User: The target is a ParB/Sulfiredoxin domain-containing protein from Burkholderiales.

Target sequence: MREERLDPLLVQLVAQGATLEESHRDGRRYTLIAGHQRLPISAVLGVKLEREGHIRPLCRLSSKTLWVASN

Starting antibody Fv, numbered sequentially along each chain: VH: EVQLVESGGGLVKPGGSLRLSCAASGFTFSDYGMSWVRQTPEKRLEWVATINDDGSDKYFPDSVQGRFTISRDNAKNSLYLQMNSLRAEDTAVYYCARNLLLIPFPFFRSWGQGTTVTVSS VL: DIVMTQTPLSLSVTPGQPASISCKSSQSVATFLTLIFLNWYLQKPGQSPQLLIYLNSNRASGVPDRFSGSGSGTDFTLKISRVEAEDVGVYYCLQPSQDPSTFGGGTKVEIK

The predicted pose of the binder on its target:
């Protein structure tokens, strides 16, 4: 039985305009952001999306990186 | 195939303690948050505890806060529930459940077969 | 706590006929963009619960397309377009994201 794939859902959210905020301040933490809405997500999933090329950096700051959907 | 197998249930007197275990296989255990959910004799489902993937965050409802402890051993693919100061209302079938990766809060994607805890004089 | 109220408590259905189950929350369930944090589970006789619908409208892997979920805010519905014998059991809704996570009281579905 095939398990649900979560990367298409997350890719869909960033395609809808969500950005992924990676915070370095208290260890690696990932949060989806859309306007005023915030949804924390698993760090493993954030790292996986980056590793698999689903997101690309938009902006790198000393305490955080902002990611968007890859082209 | 995802498999979750609970063990450690039994009959215990009020005020007693019990430790439940859940053996996981068929997936990368350390990637997932895990939860315990119980089903009362009246067939109501109640969330009991959640632990994130590396064990750094743990969450409990008020009904068990301070009495129950959740832990995991990622090297052994095992989840644990330590239950202390047990009460009659803790009588239930206890399920181990795997959460989804996307959302760190309890989602209960996959469930074990359950282990029965009976708290009775 | 968010109270999840399911109606009806039980439902007897002639095979092949549709069924509809309501879940109402005491306050709006959480959302993120188009995601609505409401799930449906089925517990067949003698089995543990299984996920049917996640995030309001998404069928879990292996769930037949006769199952569908819909709703928003406080009012949610699970529909079975043609009930089959293997659909008997107790259906539960869940709001998973507002602490504490809370289930509905269940709706038992039987075949007439």
């Amino acid at each position: 039985m095939r398990e649900e794939r979560l990367d298409p859902l997350l890719v869909q959210l960033v395609a809808q305009g969500a950005t992924l905020e990676e915070s370095h301040r208290d260890g690696r933490r990932y949060t989806l952001i859309a306007g005023h809405q915030r949804l924390p997500i698993s760090a493993v999933l954030g790292v996986k999306l980056e590793r698999e090329g689903h997101i690309r950096p938009l902006c790198r700051l000393s305490s955080k990186t902002l990611w968007v959907a890859s082209n | 195939e995802v498999q979750l197998v609970e063990s450690g249930g039994g009959l215990v007197k009020p005020g007693g303690s019990l430790r439940l275990s859940c053996a996981a296989s068929g997936f990368t255990f350390s990637d997932y948050g895990m939860s315990w959910v119980r089903q009362t004799p009246e067939k109501r489902l109640e969330w009991v505890a959640t632990i994130n993937d590396d064990g750094s965050d743990k969450y409990f409802p008020d009904s068990v806060q301070g009495r129950f402890t959740i832990s995991r051993d990622n090297a052994k693919n095992s989840l644990y529930l330590q239950m202390n100061s047990l009460r009659a209302e803790d009588t239930a079938v206890y399920y181990c459940a795997r959460n989804l990766l996307l959302i760190p809060f309890p989602f209960f994607r996959s469930w074990g077969q359950g282990t029965t805890v009976t708290v009775s004089s | 706590d968010i109270v999840m109220t399911q109606t009806p408590l039980s439902l007897s259905v002639t095979p092949g006929q549709p069924a509809s189950i309501s879940c109402k929350s005491s306050q709006s369930v959480a959302t993120f963009l188009t995601l609505i944090f409401l799930n449906w589970y089925l517990q067949k006789p003698g089995q543990s619960p299984q996920l049917l619908i996640y995030l309001n409208s998404n069928r879990a892997s292996g769930v037949p397309d006769r199952f569908s979920g819909s709703g928003s805010g406080t009012d949610f519905t699970l529909k079975i377009s043609r009930v089959e014998a293997e659909d008997v059991g107790v259906y539960y809704c869940l709001q998973p994201s507002q602490d504490p996570s809370t289930f509905g009281g269940g709706t038992k579905v039987e075949i007439k």

Expert: The structures and binding outcomes here all come from computation, and none is measured.

User: Do VH G33A, VH D53E and VH L102F together push predicted affinity up or down?

Expert: Neither, it seems. In CDR-H3, VH F102 keeps the leucine's contacts with target L10 and L45 and adds L6 and L39. In CDR-H2, the longer VH E53 hydrogen-bonds to target S42 and rests on V44, which the aspartate only grazes. VH position 33 makes no lasting contact either way. The extra contacts bring no net gain, so the starting design remains the template.

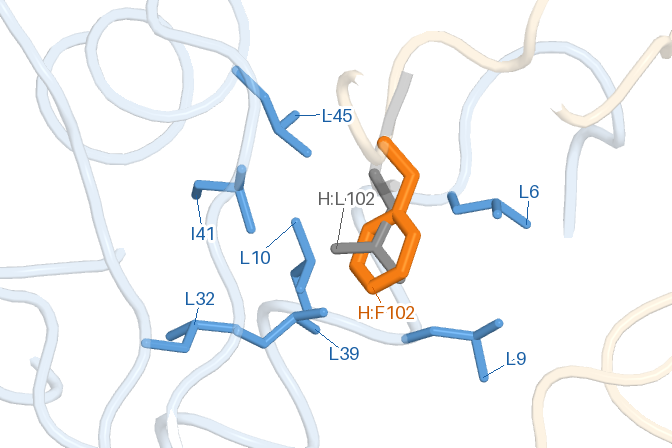
VH L102F near target L6, L10, L39 and L45, with the old side chain gray, the new one orange and target residues blue. Here and below, any dashes link polar atoms that lie close in one sampled model; the description keeps to bonds found in a majority of the models.

User: I need a binder at least as good as the template. Does VH D53N with VH L102F and VL F32Y clear that bar?

Expert: No, it is predicted to fall far short, with no reliable binding mode. In the template, VL F32 of CDR-L1 nestles among target L13, A18 and the stretch from L32 to L39. A hydroxyl may fit poorly in that largely nonpolar site, though this mutant cannot separate its changes.

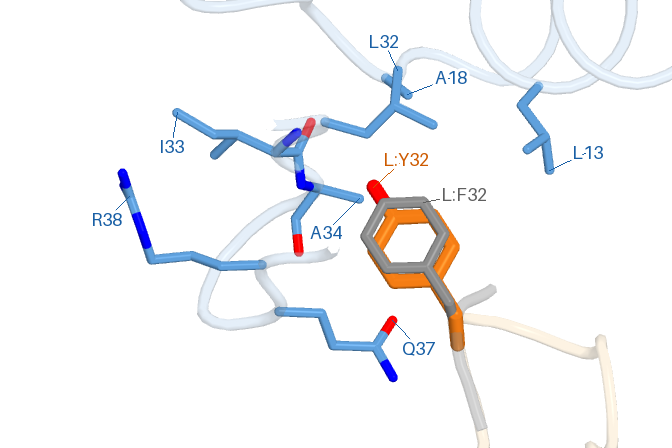
VL F32Y overlaid on the template's pose, near target L13, A18, A34 and Q37.

User: Summarise the binding consequence of VH P104T.

Expert: Essentially unaltered predicted binding. Proline and threonine both lie against target P40, so this CDR-H3 contact apparently does not need the proline ring.

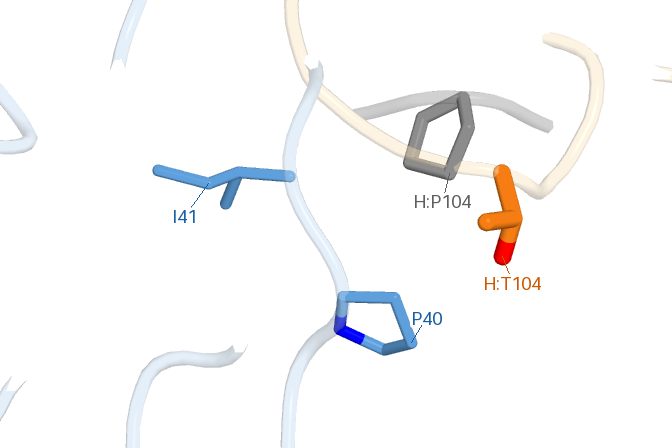
VH P104T beside target P40 and I41.

User: If the template acquires VL F32I, which way would binding move?

Expert: Sharply downward, by prediction, and the complex cannot be placed with confidence. Isoleucine is hydrophobic too, so that property is not enough. The site around target L13, A34 and L39 probably needs the reach and flat shape of the phenyl ring.

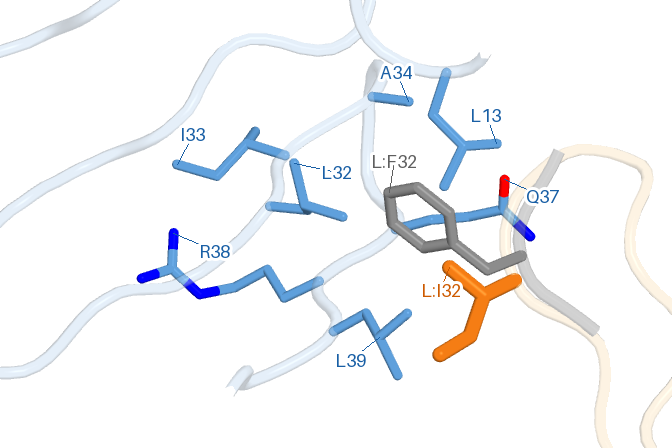
VL F32I overlaid on the template's pose, near target L13, A34 and L39.

User: What is your view of VH D31N, VL F32W and VL Y54K: affinity up or down?

Expert: Far down in the model, with no dependable pose. The changes disturb VH D31 on target V44, the framework residue VL Y54 on target E4, and the VL F32 site. Tryptophan may be too large for that site, but the other changes could contribute.

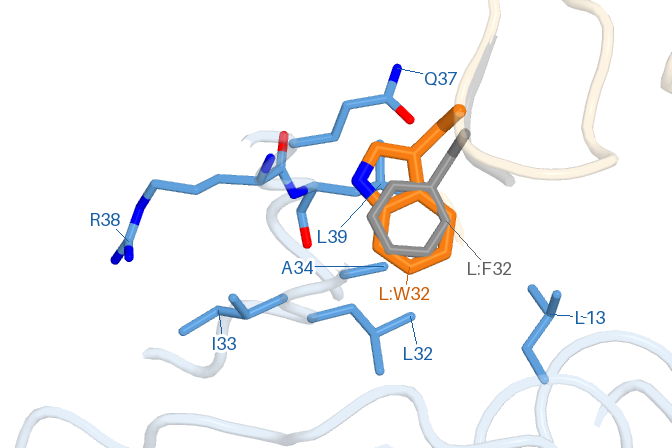
VL F32W among target L13, A34, Q37 and L39.

User: Does a mutant with VH D57Y, VH L102V and VL F32R at least match the template?

Expert: No, it is computed to be much weaker, and its placement is uncertain. Arginine would bring charge into the nonpolar surroundings of VL F32, while valine shortens the side chain meeting target L10 and L45. VH D57 only skims target R29, so it has less contact to lose.

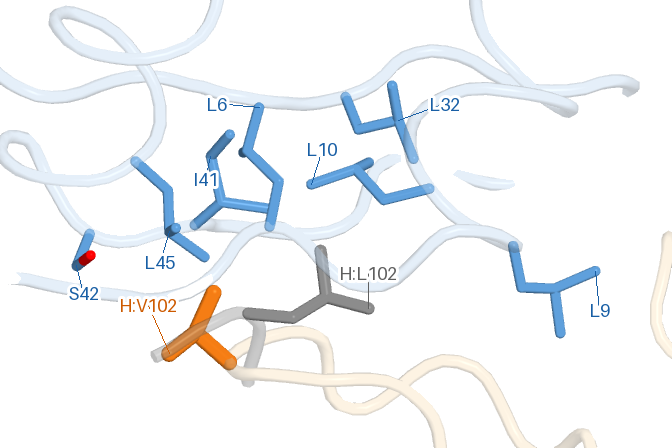
VH L102V near target L6, L10 and L45.

User: Sum up the effect of VH L100Y, VH L102F and VL I36T.

Expert: Predicted binding is about the same. VH position 100 trades target L6 for E3 and L45, and VH position 102 trades target L10 and L45 for L39 and I41. VH L101 gains a backbone hydrogen bond with target S42, while VL position 36 stays off the target. CDR-H3 seems to rearrange without benefit.

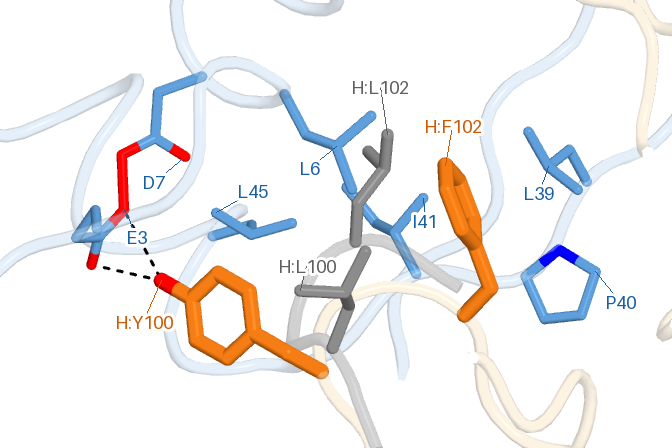
VH L100Y and VH L102F near target E3, L39, I41 and L45, with the old binder overlaid on the new pose.

User: Suppose the template takes VL L33M. Where does binding go?

Expert: Upward, the prediction says. Methionine preserves the leucine's packing on target L13 and A34 and its backbone hydrogen bond to Q37, and also reaches Q16 and A18. Its longer, flexible chain probably covers more of the surface beside VL F32. This mutant becomes the template.

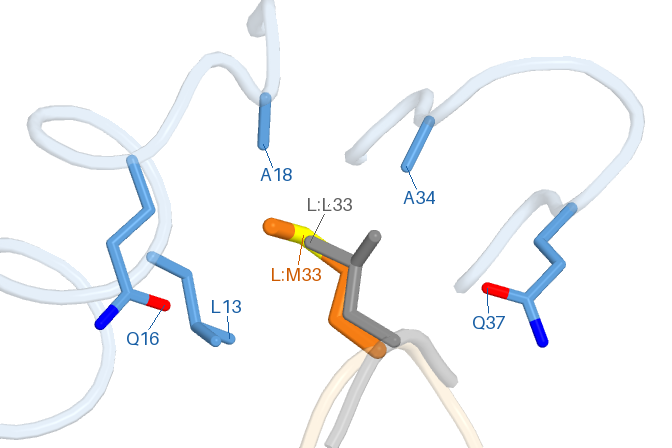
VL L33M with target L13, Q16, A18, A34 and Q37.

User: Would VH L101D, VL F32N and VL S61A raise or lower affinity?

Expert: They lower predicted affinity greatly, leaving no trustworthy pose. Asparagine replaces the well-packed VL F32 ring with a small polar group, a likely cause. Aspartate also adds charge where VH L101 brushes target L6, S42 and L45. VL S61 has no stable contact in this template.

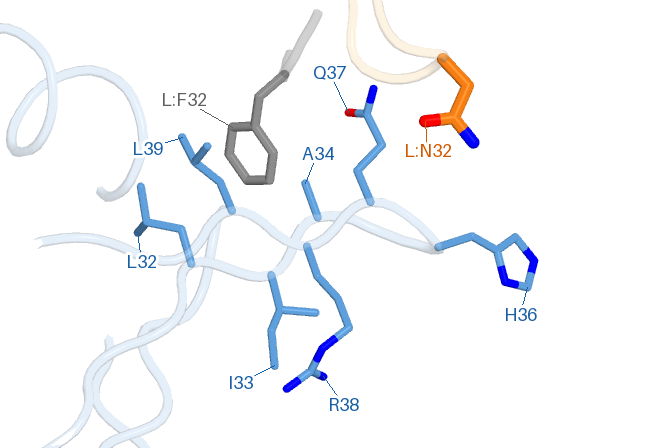
VL F32N overlaid on the template's pose, near target A34, Q37 and L39.

User: I want to lose no ground. Do VH L100G, VH L102F and VH P104T manage that?

Expert: Yes, and they are predicted to surpass the template. VH L102 only grazes target P40 and I41 in that template, whereas VH F102 lies against D7, L9, L10, L13 and I41. VH T104 meets target I41 and S42, where the proline has no steady contact, and VL Y54 gains a hydrogen bond to target D7. VH G100 gives up target L6 and just brushes E3.

Glycine may let the loop seat the ring against the target's helical leucines. Earlier mutants with VH L102F or VH P104T show no gain, so the credit belongs to the combination, which is carried forward.

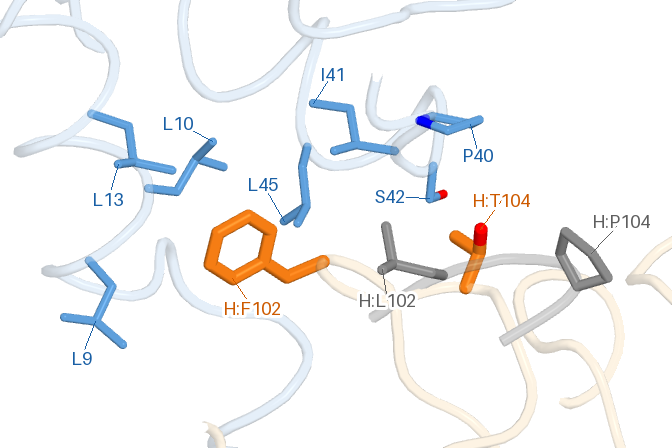
VH L102F and VH P104T near target L9, L10, L13, I41 and S42, with the old binder overlaid on the new pose.

User: In brief, what does VL I36T do to binding?

Expert: It leaves predicted binding about level. Neither side chain holds a contact with the target. A hydrogen bond appears between VH T104 and the backbone of target P40, without evident benefit, and the change is not kept.

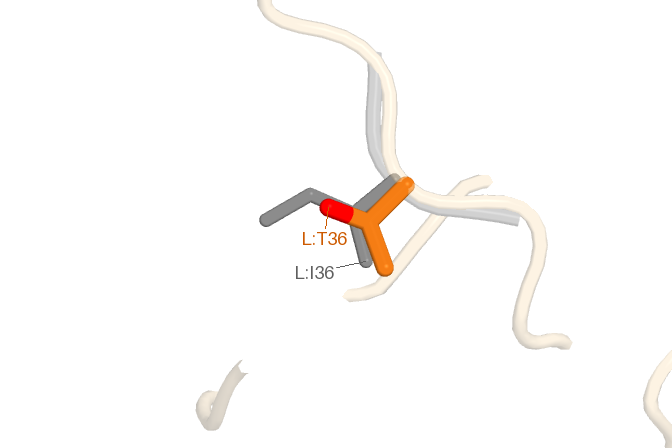
VL I36T, with no target residue close enough to draw.

User: If the template gains VH G33Y, which direction does binding take?

Expert: Downward, according to the model. Neither glycine nor tyrosine at this CDR-H1 position steadily touches the target, so the contacts do not explain the loss. The template stands.

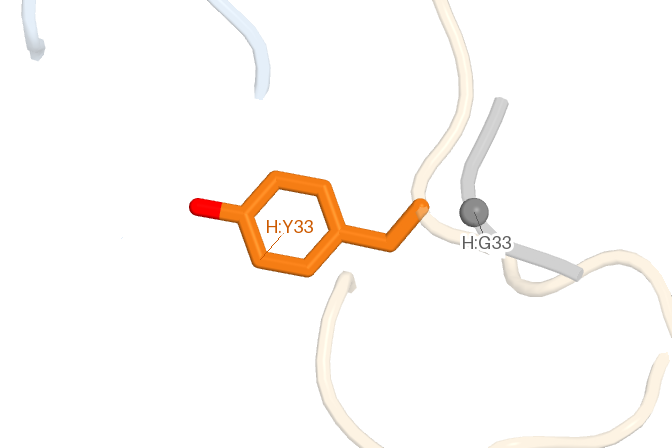
VH G33Y, with no target residue within drawing range.

User: How do you read VH L101D, VL T34I and VL S61Q: up or down?

Expert: Steeply down in the prediction, with no settled binding mode. VH L101 now packs against target E3, S42 and L45 and shares a backbone hydrogen bond with S42. Aspartate would remove nonpolar packing and put negative charge near a glutamate. That is plausible but not isolated, although VL T34 only grazes target L13 and VL S61 has no regular contact.

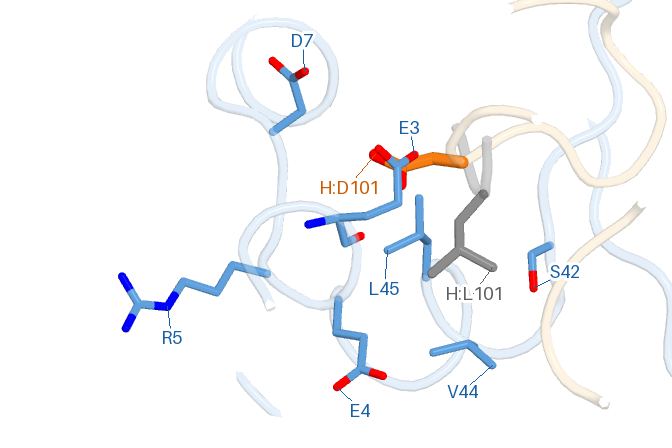
VH L101D overlaid on the template's pose, near target E3, E4, S42 and L45.

User: Is a mutant with VH G33Y, VH P106N and VL F37H at least as good as the template?

Expert: Yes, it is predicted to be better, and it becomes the template. Neither VH position holds a target contact before or after, and VL H37 only skims target L39, on which the phenylalanine packs. The gains lie elsewhere: VH D53 and VH D54 form salt bridges with target R29, and VL T31 adds a hydrogen bond to target Q37, although VH F102 leaves target I41.

This suggests a shift in how the loops sit. Since VH G33Y alone is unfavorable, its effect seems to depend on its companions.

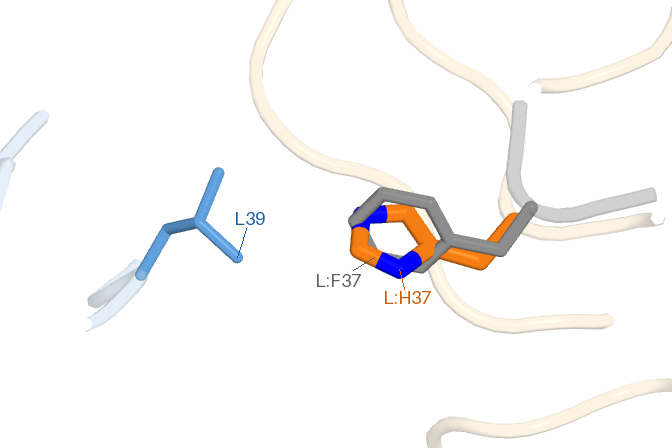
VL F37H beside target L39.

User: Summarise the consequence of VH N52D, VH F102V and VL L35Y.

Expert: Greatly reduced predicted binding, and no clear pose. Valine probably cannot span target D7, L9, L10 and L13 as VH F102 does, and tyrosine may crowd the spot where VL L35 meets target L9 and L13. Any attraction between VH D52 and target R29, which the asparagine grazes, fails to rescue the set.

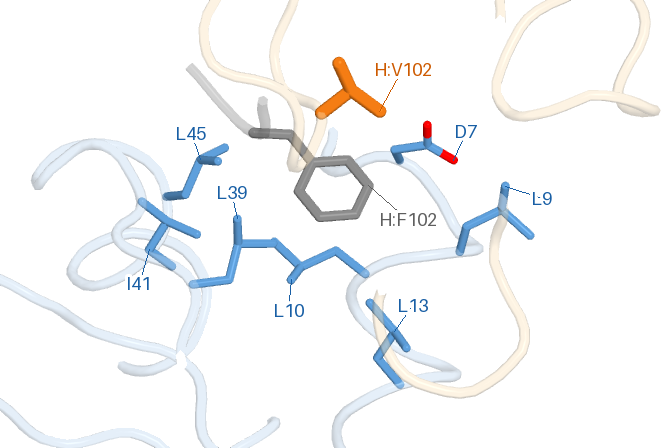
VH F102V near target D7, L9, L10 and L13.

User: With VH T28S, VH Y32D and VH F102I added, where would binding move?

Expert: Far downward, the model suggests. VH I102 loses the ring's contacts with target D7, L9, L10 and L13 and merely brushes L45. VH L101 also loses target S42, backbone bond included, and VH T104 loses target I41, while VL Y54 picks up target L9.

In CDR-H1, VH S28 newly skims target M1, and VH D32 drops the tyrosine's faint contact with target E4. Weakened CDR-H3 packing is the likeliest explanation, though the changes are not separated.

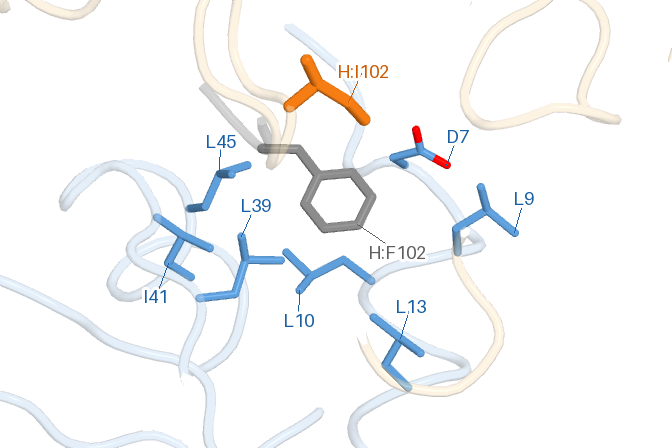
VH F102I near target L9, L10, L13 and L45.

User: Do VH D31T, VH D54V and VL F32S send affinity up or down?

Expert: A long way down, as computed. The small VL S32 only grazes target L13, A34, Q37 and L39, and VL T31 loses its backbone hydrogen bond to target Q37. The salt bridges from VH positions 53 and 54 to target R29 disappear, though VH D57 forms one instead. VH T31 still packs on target V44, so the vacated ring site and the lost charge pairs are the likelier causes.

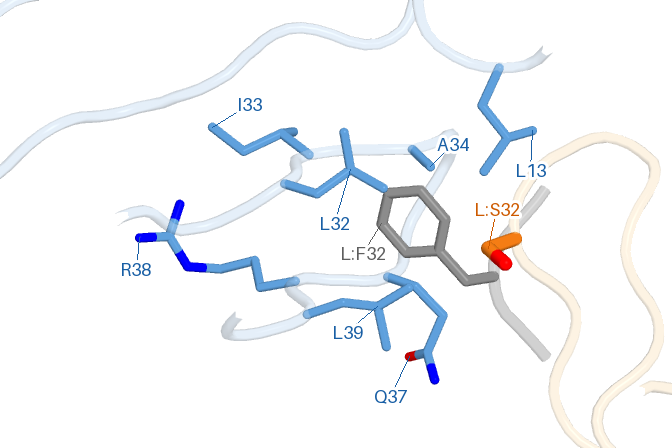
VL F32S among target L13, A34, Q37 and L39.

User: Does VL F32Y on its own match the template?

Expert: No, its predicted binding is far weaker. Tyrosine hydrogen-bonds to the backbone of target A34 and still packs on A34, Q37 and L39, but loses L13, A18, L32, I33 and R38. Its neighbors slip too: VH F102 loses target L13, VL M33 loses target A18, and VL T31 loses a hydrogen bond to target Q37. Accommodating the hydroxyl seems to displace the ring, costing more than the new bond returns.

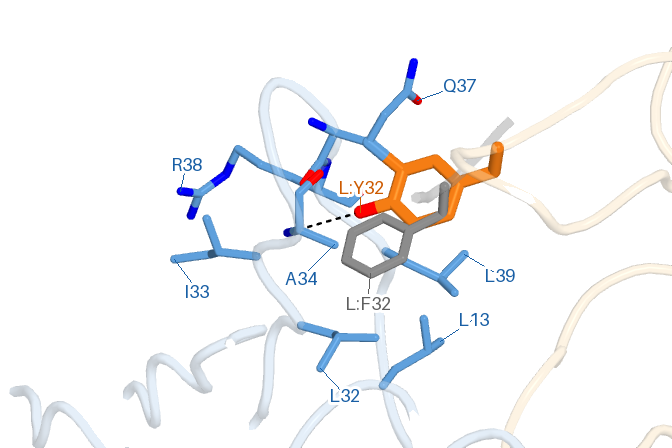
VL F32Y among target L13, A34, Q37 and L39.

User: Which design comes out best overall?

Expert: The template carrying VH G33Y, L100G, L102F, P104T and P106N with VL L33M and F37H. It is predicted to bind far better than the starting design, with a confidently modelled interface.

Its sequence: VH: EVQLVESGGGLVKPGGSLRLSCAASGFTFSDYYMSWVRQTPEKRLEWVATINDDGSDKYFPDSVQGRFTISRDNAKNSLYLQMNSLRAEDTAVYYCARNGLFITFNFFRSWGQGTTVTVSS VL: DIVMTQTPLSLSVTPGQPASISCKSSQSVATFMTLIHLNWYLQKPGQSPQLLIYLNSNRASGVPDRFSGSGSGTDFTLKISRVEAEDVGVYYCLQPSQDPSTFGGGTKVEIK

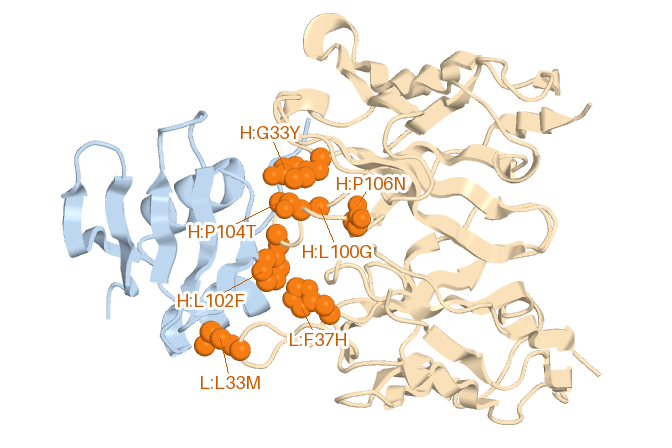
The whole final complex, with the target pale blue, the binder pale orange and side chains that differ from the start as orange spheres.

User: What does this target want from a binder?

Expert: The predictions favor nonpolar packing around target L13. Phenylalanine at VL 32 is the clearest requirement, fitting between that helix and the stretch from target L32 to L39. Beside it, they favor methionine at VL 33, reaching target Q16 and A18, and retain leucine at VL 35. In CDR-H3, they favor phenylalanine at VH 102 against target L9, L10 and L13, together with VH G100 and VH T104, and leucine at VH 101 by target S42, V44 and L45.

Polar contacts complete the modelled interface: VH D53 and VH D54 pair with target R29, VL T31 and the VL M33 backbone bond to target Q37, and VL Y54 bonds to target D7.

The predictions argue against replacing VL F32, even with tyrosine or isoleucine. Aspartate at VH 101 and valine or isoleucine at VH 102 also look unfavorable, though they appear only alongside other changes. VH G33Y is favored only with VH P106N and VL F37H, so those changes are best kept together.